# Side-chain replacements in a nanobody against a putative quinol monooxygenase

The target is a putative quinol monooxygenase from Paenibacillaceae.

Target sequence: MIIIHAHLIIKPDQREQFLTHAREVTKHSRAESGNISYGFFESTEYENSFVVLEKWEDQAAIDYHVKTPHFVEFMQSVQELLAEPTHPEIFHVTPKPS

Starting nanobody, numbered sequentially along the chain: QVQLQESGGGLVQAGGSLRLSCAASAADIVFEYMGWYRQAPGKERAAAAAASYLGRTTAADSVKGRFTISRDNAKNTVYLQMNSLKPEDTAVYYCAAELFYSERYDYWGQGTQVTVSS

Predicted complex (target, then binder):
Amino acid sequence: MIIIHAHLIIKPDQREQFLTHAREVTKHSRAESGNISYGFFESTEYENSFVVLEKWEDQAAIDYHVKTPHFVEFMQSVQELLAEPTHPEIFHVTPKPS
Amino acid sequence: QVQLQESGGGLVQAGGSLRLSCAASAADIVFEYMGWYRQAPGKERAAAAAASYLGRTTAADSVKGRFTISRDNAKNTVYLQMNSLKPEDTAVYYCAAELFYSERYDYWGQGTQVTVSS
Repeated sequence: MIIIHAHLIIKPDQREQFLTHAREVTKHSRAESGNISYGFFESTEYENSFVVLEKWEDQAAIDYHVKTPHFVEFMQSVQELLAEPTHPEIFHVTPKPS
Repeated sequence: QVQLQESGGGLVQAGGSLRLSCAASAADIVFEYMGWYRQAPGKERAAAAAASYLGRTTAADSVKGRFTISRDNAKNTVYLQMNSLKPEDTAVYYCAAELFYSERYDYWGQGTQVTVSS
């Protein structure tokens, strides 16, 4: 299982554009067979400070995801909305046995 | 099919400048990182500088302050401005591109020679 975090600081006047794009990419990403979960969350302390939390079954699921039209469209759109550069964090995890 | 085309290499005197460019021939693909590796004769290929799609840049300590990387996302093109060049910067410079979350560079150019004379 692979977990991805990406922190996104959005320009003050771009909040609604960002939320529109975030909803669209979330809808389509959750429809991918290799997606375990996908969602955007906002900081309780800092307005327009978001994190996207993603869980994927494996690297093959991620390799498919990054070539989808909804991923490409989101990246092309969000690059103009960011107040500062960002970098995703990637974690390879083994779920605790049940 | 993704192809990376480097240009701007050549011969320059020490203290001089060169600007490298690399264009990716790929419709509807975005790369997390595009950047430059270099390989001097008899040495292993080493990272020089890279730029992310969302605005992060990195540079090796040996080139910080002398090399500036920039990226044009609309053209899928990365640029390396090399100033205050030294003979030790002589190498083949390879463009590389990394798909999002792949954790390695997936595509490589054929390389362009940079030669810095004393």

Every structure and change in binding described here is a computed prediction, not a measurement.

## CDR contacts around the target's helices

Incorporating Y33K/L99Y is predicted to leave affinity about the same. In CDR1, Tyr33 lies against the target's His87 and hydrogen-bonds to it, whereas Lys33 finds no lasting partner. In CDR3, Leu99 only grazes the target's Lys67, while the larger Tyr99 rests on both Val66 and Lys67. The gain may offset the loss, or neither may matter much. The starting design remains the running best.

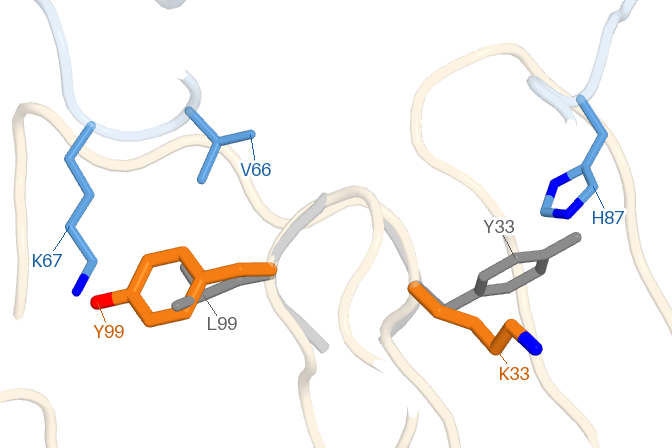
Y33K/L99Y beside the target's Val66, Lys67 and His87, with old side chains in gray, new ones in orange and target residues in blue. In every panel, a dashed line is a polar contact in that particular model; the discussion ignores those that don't recur across predictions.

Relative to the running best, D28N/Y53W strengthens the predicted association. Position 28 in CDR1 only brushes the target's Val72, whether as Asp or Asn. In CDR2, Tyr53 lies on the target's Met75 and Gln79 and hydrogen-bonds to Gln79. Trp53 also covers Gln76, and its hydrogen bond goes to the backbone of Met75. The broad indole plausibly suits this helix, although the pairing leaves the credit uncertain. Both replacements are carried forward.

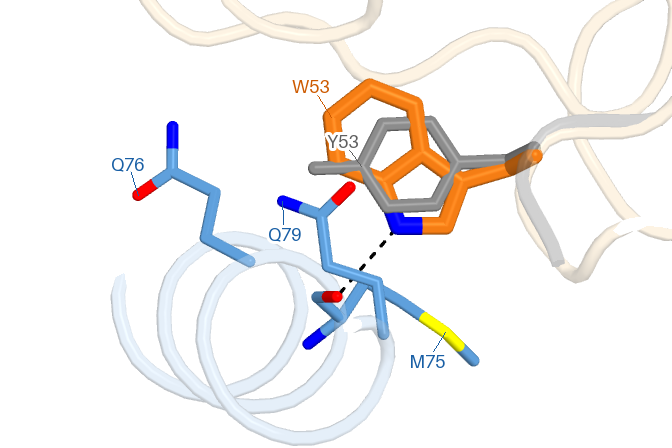
Y53W beside the target's Met75, Gln76 and Gln79.

Given W53T/F100Q, the candidate is expected to fall far short of the running best in binding. Trp53 and CDR3's Phe100 both touch the target's Met75, and Phe100 also reaches Val66 and Phe71. With smaller, polar side chains in their place, no reliable bound arrangement emerges. Losing so much nonpolar surface is a likely cause, but the two effects cannot be separated. The pair is dropped.

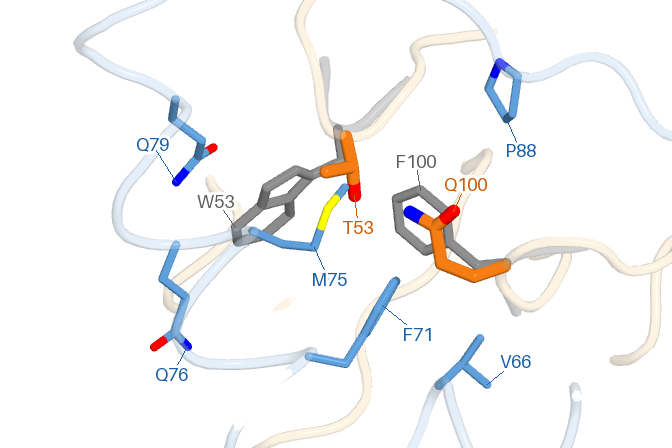
W53T/F100Q with the target's Val66, Phe71, Met75, Gln76, Gln79 and Pro88.

What V30G produces is much weaker predicted binding. Val30 in CDR1 nestles against the target's Val72 and Met75, and with Gly30 the complex cannot be placed with confidence. Glycine removes that hydrophobic contact and may also loosen the loop. Val30 stays.

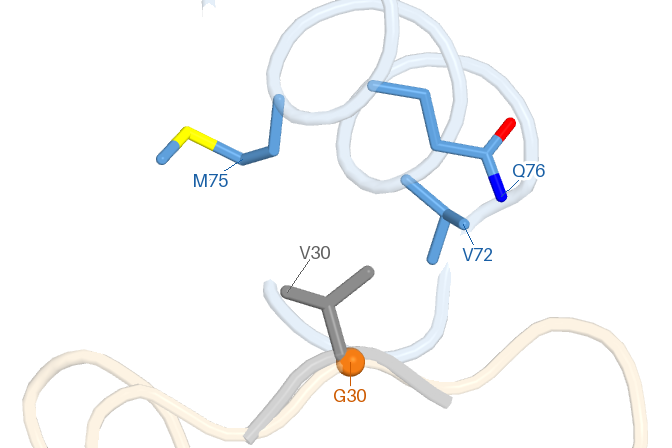
V30G beside the target's Val72, Met75 and Gln76.

N28G seems to leave predicted affinity essentially intact. Asn28 only skims the target's Val72, and Gly28 is similarly marginal near Lys67 and Val72. The binder's Val30 loses contact with the target's Met75 while its Arg56 gains Thr86, to little net effect. Position 28 appears to sit at the rim, where a side chain is dispensable. The running best keeps Asn28.

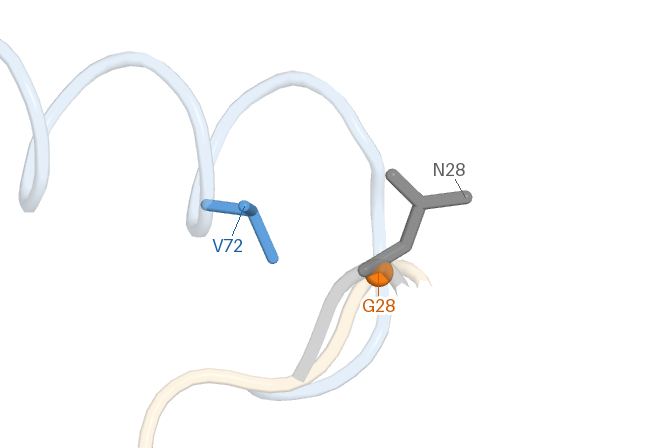
N28G near the target's Val72.

## CDR2 and CDR3 along the helices and the Pro85 to Pro88 loop

F31L/R56I is expected to improve binding. Neither Phe31 nor Leu31 in CDR1 holds a contact with the target. In CDR2, Arg56 rests on the target's His87 alone, whereas Ile56 lies along Pro85, Thr86 and His87. A compact nonpolar side chain may fit this loop better than a long charged one, though Leu31 could contribute indirectly. The gain comes even as the binder's Tyr33 lets go of the target's His87. This candidate becomes the running best.

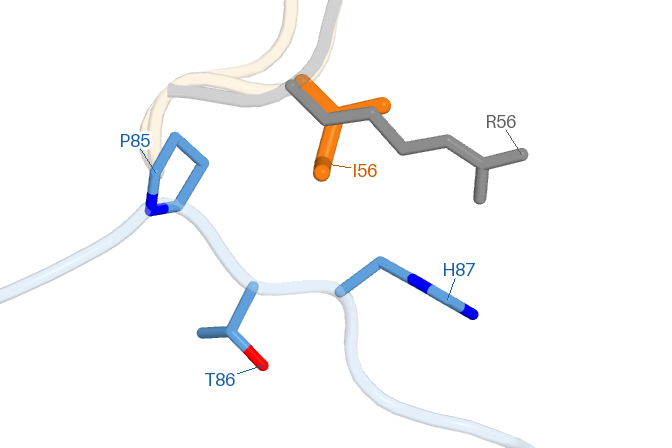
R56I beside the target's Pro85, Thr86 and His87.

Incorporating F100H is predicted to reduce affinity sharply. Phe100 occupies the hydrophobic patch formed by the target's Val66, Phe71 and Met75, and His100 yields no dependable model of the complex. Histidine is aromatic but smaller and more polar, so a ring alone is evidently not enough here. Phe100 stays.

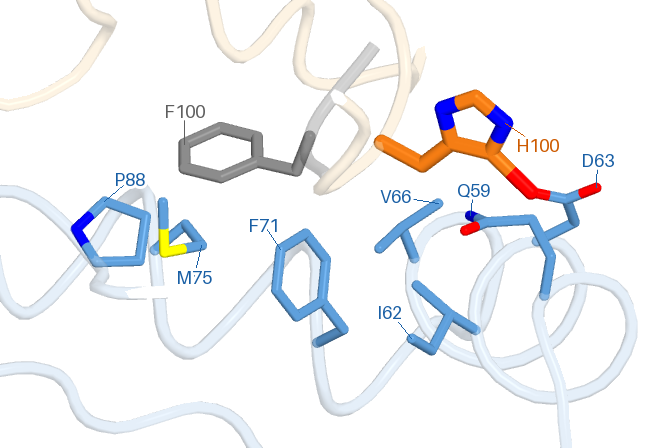
F100H with nearby target residues, including Val66, Phe71, Met75 and Pro88.

Relative to the running best, W53Y weakens the modelled association. The returning tyrosine hydrogen-bonds to the target's Gln79 and still touches Met75, but gives up the contact with Gln76 and the bond to the Met75 backbone. Because this reversal is made alone, it supports a real contribution from Trp53, which is retained.

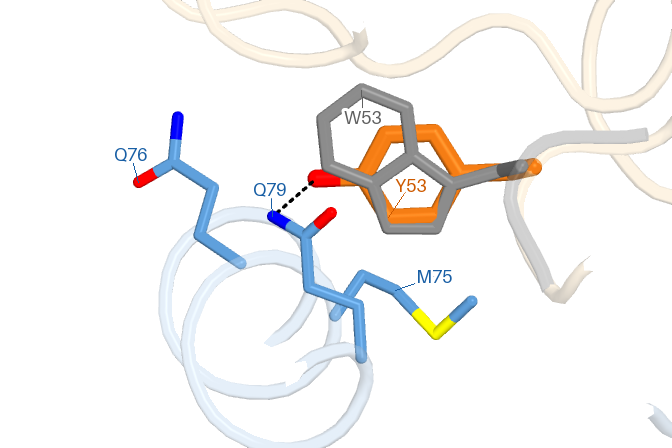
W53Y beside the target's Met75, Gln76 and Gln79.

Given W53F/I56T, the candidate is expected to bind less well than the running best. Phe53 covers the same target residues as tryptophan, Met75, Gln76 and Gln79, but has no ring NH to donate to the backbone. Thr56, smaller and more polar than isoleucine, makes only glancing contact with the target's Pro85, Thr86 and His87. Either loss could account for the decline, and neither replacement is kept.

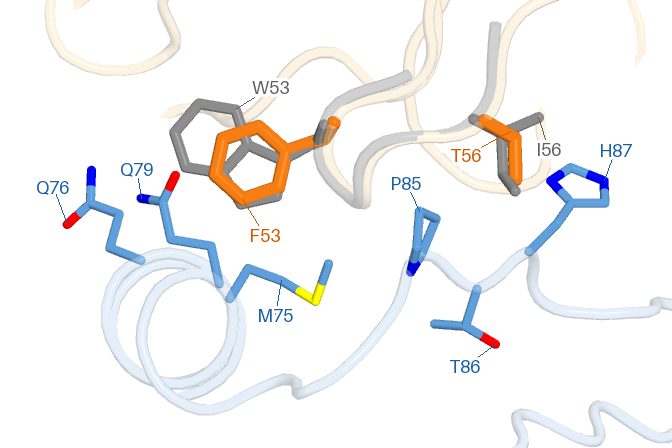
W53F/I56T with the target's Met75, Gln76, Gln79, Pro85, Thr86 and His87.

What W53N produces is far weaker computed binding. Asn53 touches and hydrogen-bonds to the target's Gln79, but leaves Met75 and Gln76 uncovered. Tyrosine also bonds to Gln79 and costs less, which suggests that a broad surface over Met75 matters more than that polar link. Trp53 stays.

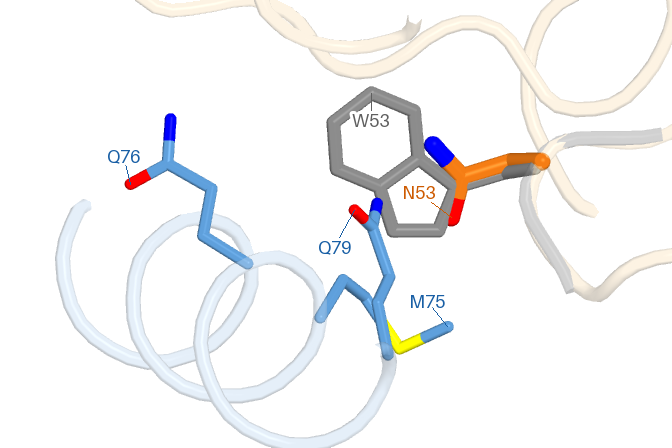
W53N beside the target's Met75, Gln76 and Gln79.

W53L/L54F seems to diminish predicted affinity. Leu53 keeps only the target's Gln79 from tryptophan's footprint. Next to it in CDR2, Leu54 sits between helix and loop, touching the target's Met75, Gln79, Leu82 and Thr86, with a backbone-to-backbone hydrogen bond to Thr86. Phe54 keeps those side-chain contacts and adds Val78, but the backbone bond disappears. The extra bulk does not make up for what the pair loses, and both are set aside.

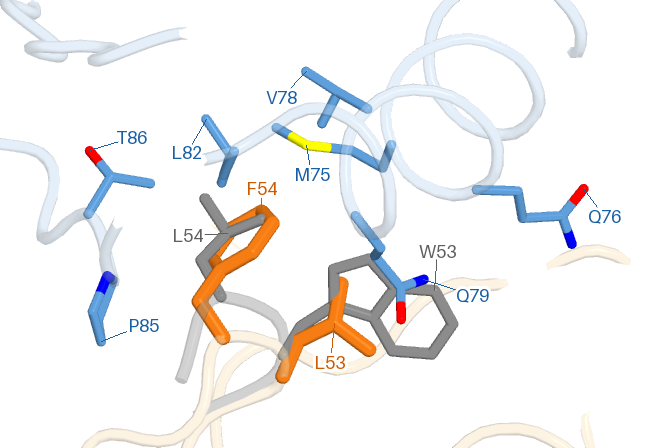
W53L/L54F with the target's Met75, Gln76, Val78, Gln79, Leu82, Pro85 and Thr86.

L54I is expected to weaken binding severely. Ile54 touches only the target's Pro85, giving up leucine's nonpolar contacts and its backbone bond to Thr86. The binder's Trp53 also loses the target's Gln76 and its bond to Met75, and Ile56 slips off Thr86. Since the two side chains are isomers, shape is the likely issue: branching close to the backbone may keep isoleucine out of the recess and displace CDR2. Leu54 stays.

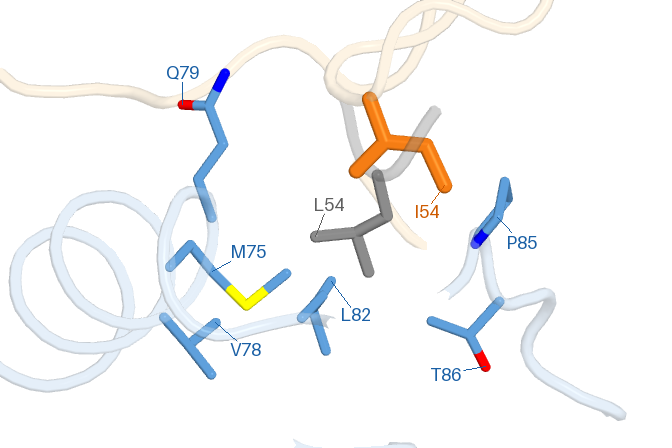
L54I with the target's Met75, Val78, Gln79, Leu82, Pro85 and Thr86.

## Positions across the loops and the target's strand edge

Incorporating G55N/E103D is predicted to reduce affinity. Gly55 in CDR2 lightly touches the target's Pro85, and Asn55 holds no contact. In CDR3, Glu103 hydrogen-bonds to His92 on a target strand, which the shorter Asp103 apparently cannot reach. The binder's Trp53 and Leu54 also lose their bonds to the target's Met75 and Thr86 backbones, so a shifted CDR2 may share the blame. The pair is not carried forward.

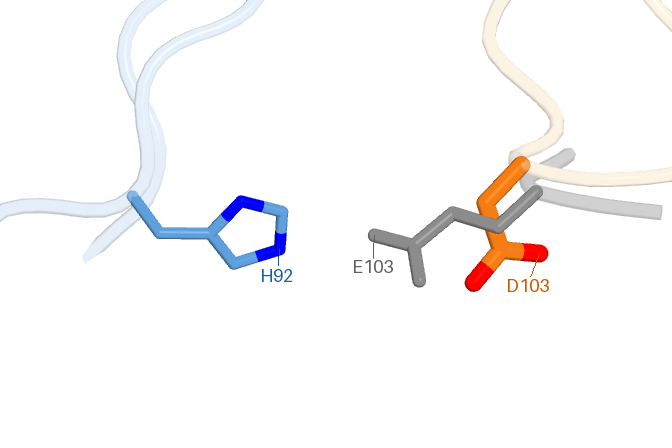
E103D near the target's His92.

Relative to the running best, F100Y weakens the predicted association. Tyr100 retains the target's Phe71 and Met75 but trades Val66 for Pro88. The binder's Val30, Glu32 and Leu99 pick up contacts without rescuing the result. The added hydroxyl probably shifts the ring within a nonpolar site, consistent with the poorer showing of histidine. Phe100 stays.

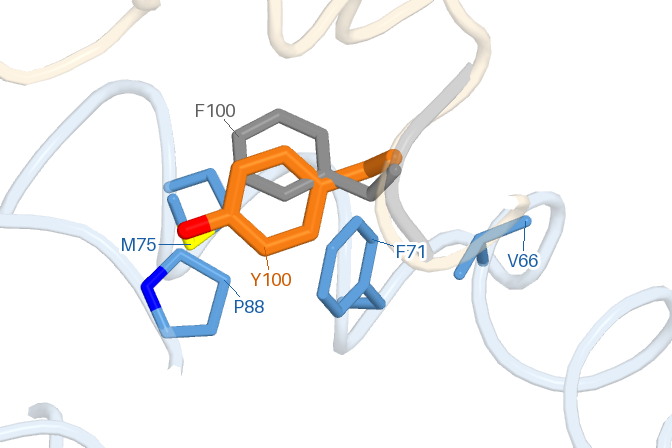
F100Y beside the target's Val66, Phe71, Met75 and Pro88.

Given G55Y/L99Q, the candidate is expected to bind far less well than the running best. Gln99 improves on leucine's faint contact with the target's Lys67, hydrogen-bonding to Asp63 and resting on Val66. Tyr55, however, merely brushes the target's Gln79 where glycine sat near Pro85. As with Asn55, the binder's Trp53 and Leu54 lose their bonds to the target's Met75 and Thr86 backbones. Glycine may permit the turn that CDR2 needs, although neither candidate changes it alone. Both replacements are dropped.

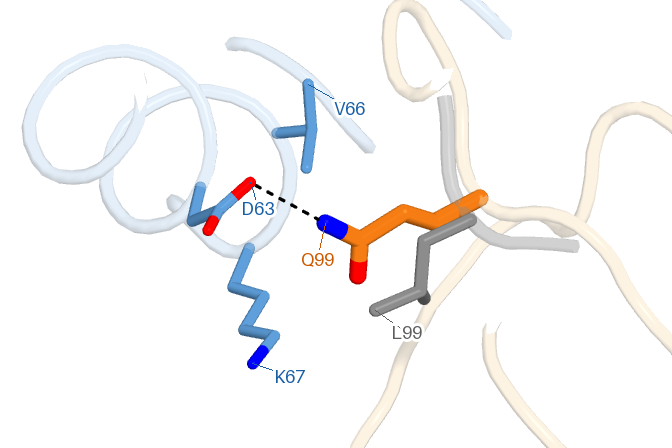
L99Q beside the target's Asp63, Val66 and Lys67.

What W53F/L54H produces is much weaker modelled binding. Phe53 touches the target's Met75 and Gln79 but loses Gln76 and the backbone hydrogen bond. His54 lies against the target's Leu82, Pro85 and Thr86, away from Met75 and without leucine's backbone bond. The fall exceeds that of W53F/I56T, hinting that a polar ring is a poor fit at position 54. The running best is unchanged.

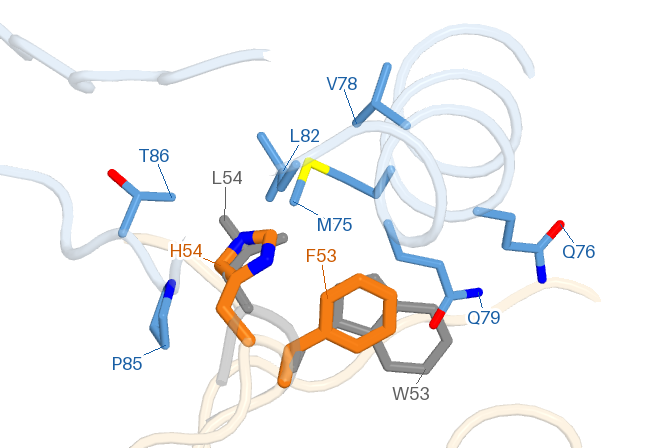
W53F/L54H with the target's Met75, Gln76, Val78, Gln79, Leu82, Pro85 and Thr86.

E98R seems to enhance predicted affinity. Neither Glu98 nor Arg98 in CDR3 keeps a contact with the target, so contacts do not explain the gain. The charge reversal might act through longer-range electrostatics or the shape of the loop. Arg98 joins the running best.

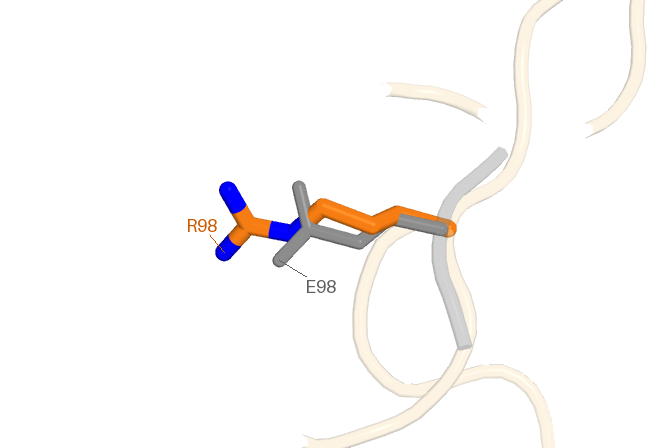
E98R, with no target residue close enough to be drawn.

N28Y/L54G is expected to weaken binding greatly. Tyr28 remains peripheral, skimming the target's Val72 and Gln76 in place of Lys67 and Val72. In the running best, Leu54 contacts the target's Met75, Leu82, Thr86 and Pro88 and bonds to the Thr86 backbone, whereas Gly54 scarcely reaches Pro85 and Thr86. The binder's Trp53 again loses its bond to the target's Met75. The emptied recess is the likelier cause, though Tyr28 is not tested alone. The pair is dropped.

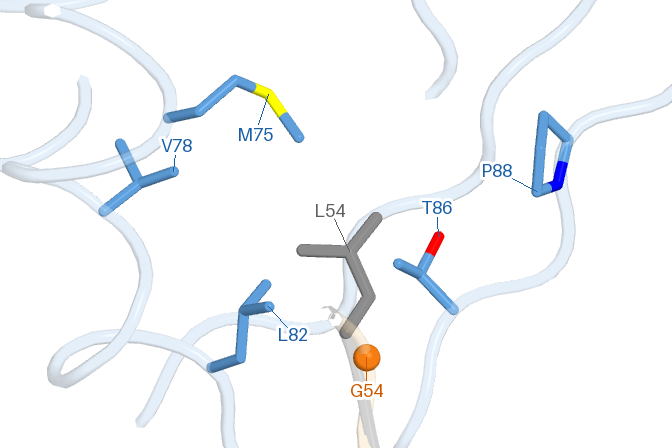
L54G with the target's Met75, Val78, Leu82, Thr86 and Pro88.

## The interface as a whole

The best design overall carries D28N/F31L/Y53W/R56I/E98R. It is predicted to bind far better than the starting nanobody, with a confidently modelled interface.

Final sequence: QVQLQESGGGLVQAGGSLRLSCAASAANIVLEYMGWYRQAPGKERAAAAAASWLGITTAADSVKGRFTISRDNAKNTVYLQMNSLKPEDTAVYYCAARLFYSERYDYWGQGTQVTVSS

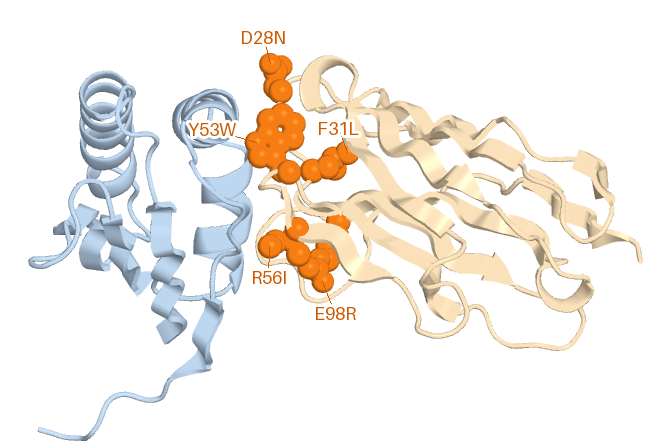
The whole final complex, with the target in pale blue, the binder in pale orange and side chains that differ from the start as orange spheres.

The predictions favor a mostly hydrophobic grip around the target's Met75, shared by the binder's Val30, Trp53, Leu54 and Phe100. Position 30 needs a side chain against the target's Val72 and Met75, and valine serves. Position 53 does best with tryptophan, which spans the helix and hydrogen-bonds to its backbone. Position 54 favors leucine, which fits between helix and loop while bonding to the backbone of the target's Thr86. Position 100 favors a nonpolar phenyl ring on the target's Val66, Phe71 and Met75.

Around this core, the binder's Ile56 appears to suit the target's Pro85 and Thr86, and Arg98 helps without direct contact. The binder's Tyr101 lies against the target's Ile4, Ile62, Val66, Phe71 and Pro88 and makes a backbone hydrogen bond with Gln59, while framework Asn73 bonds to the target's Gln79. Neither is varied, so their importance is inferred from contacts alone.

The predictions argue against glycine at binder position 30, smaller side chains at 53, early branching at 54, added polarity at 100 and, more tentatively, any side chain at 55. New contacts at the rim do not appear to repay a disturbed core.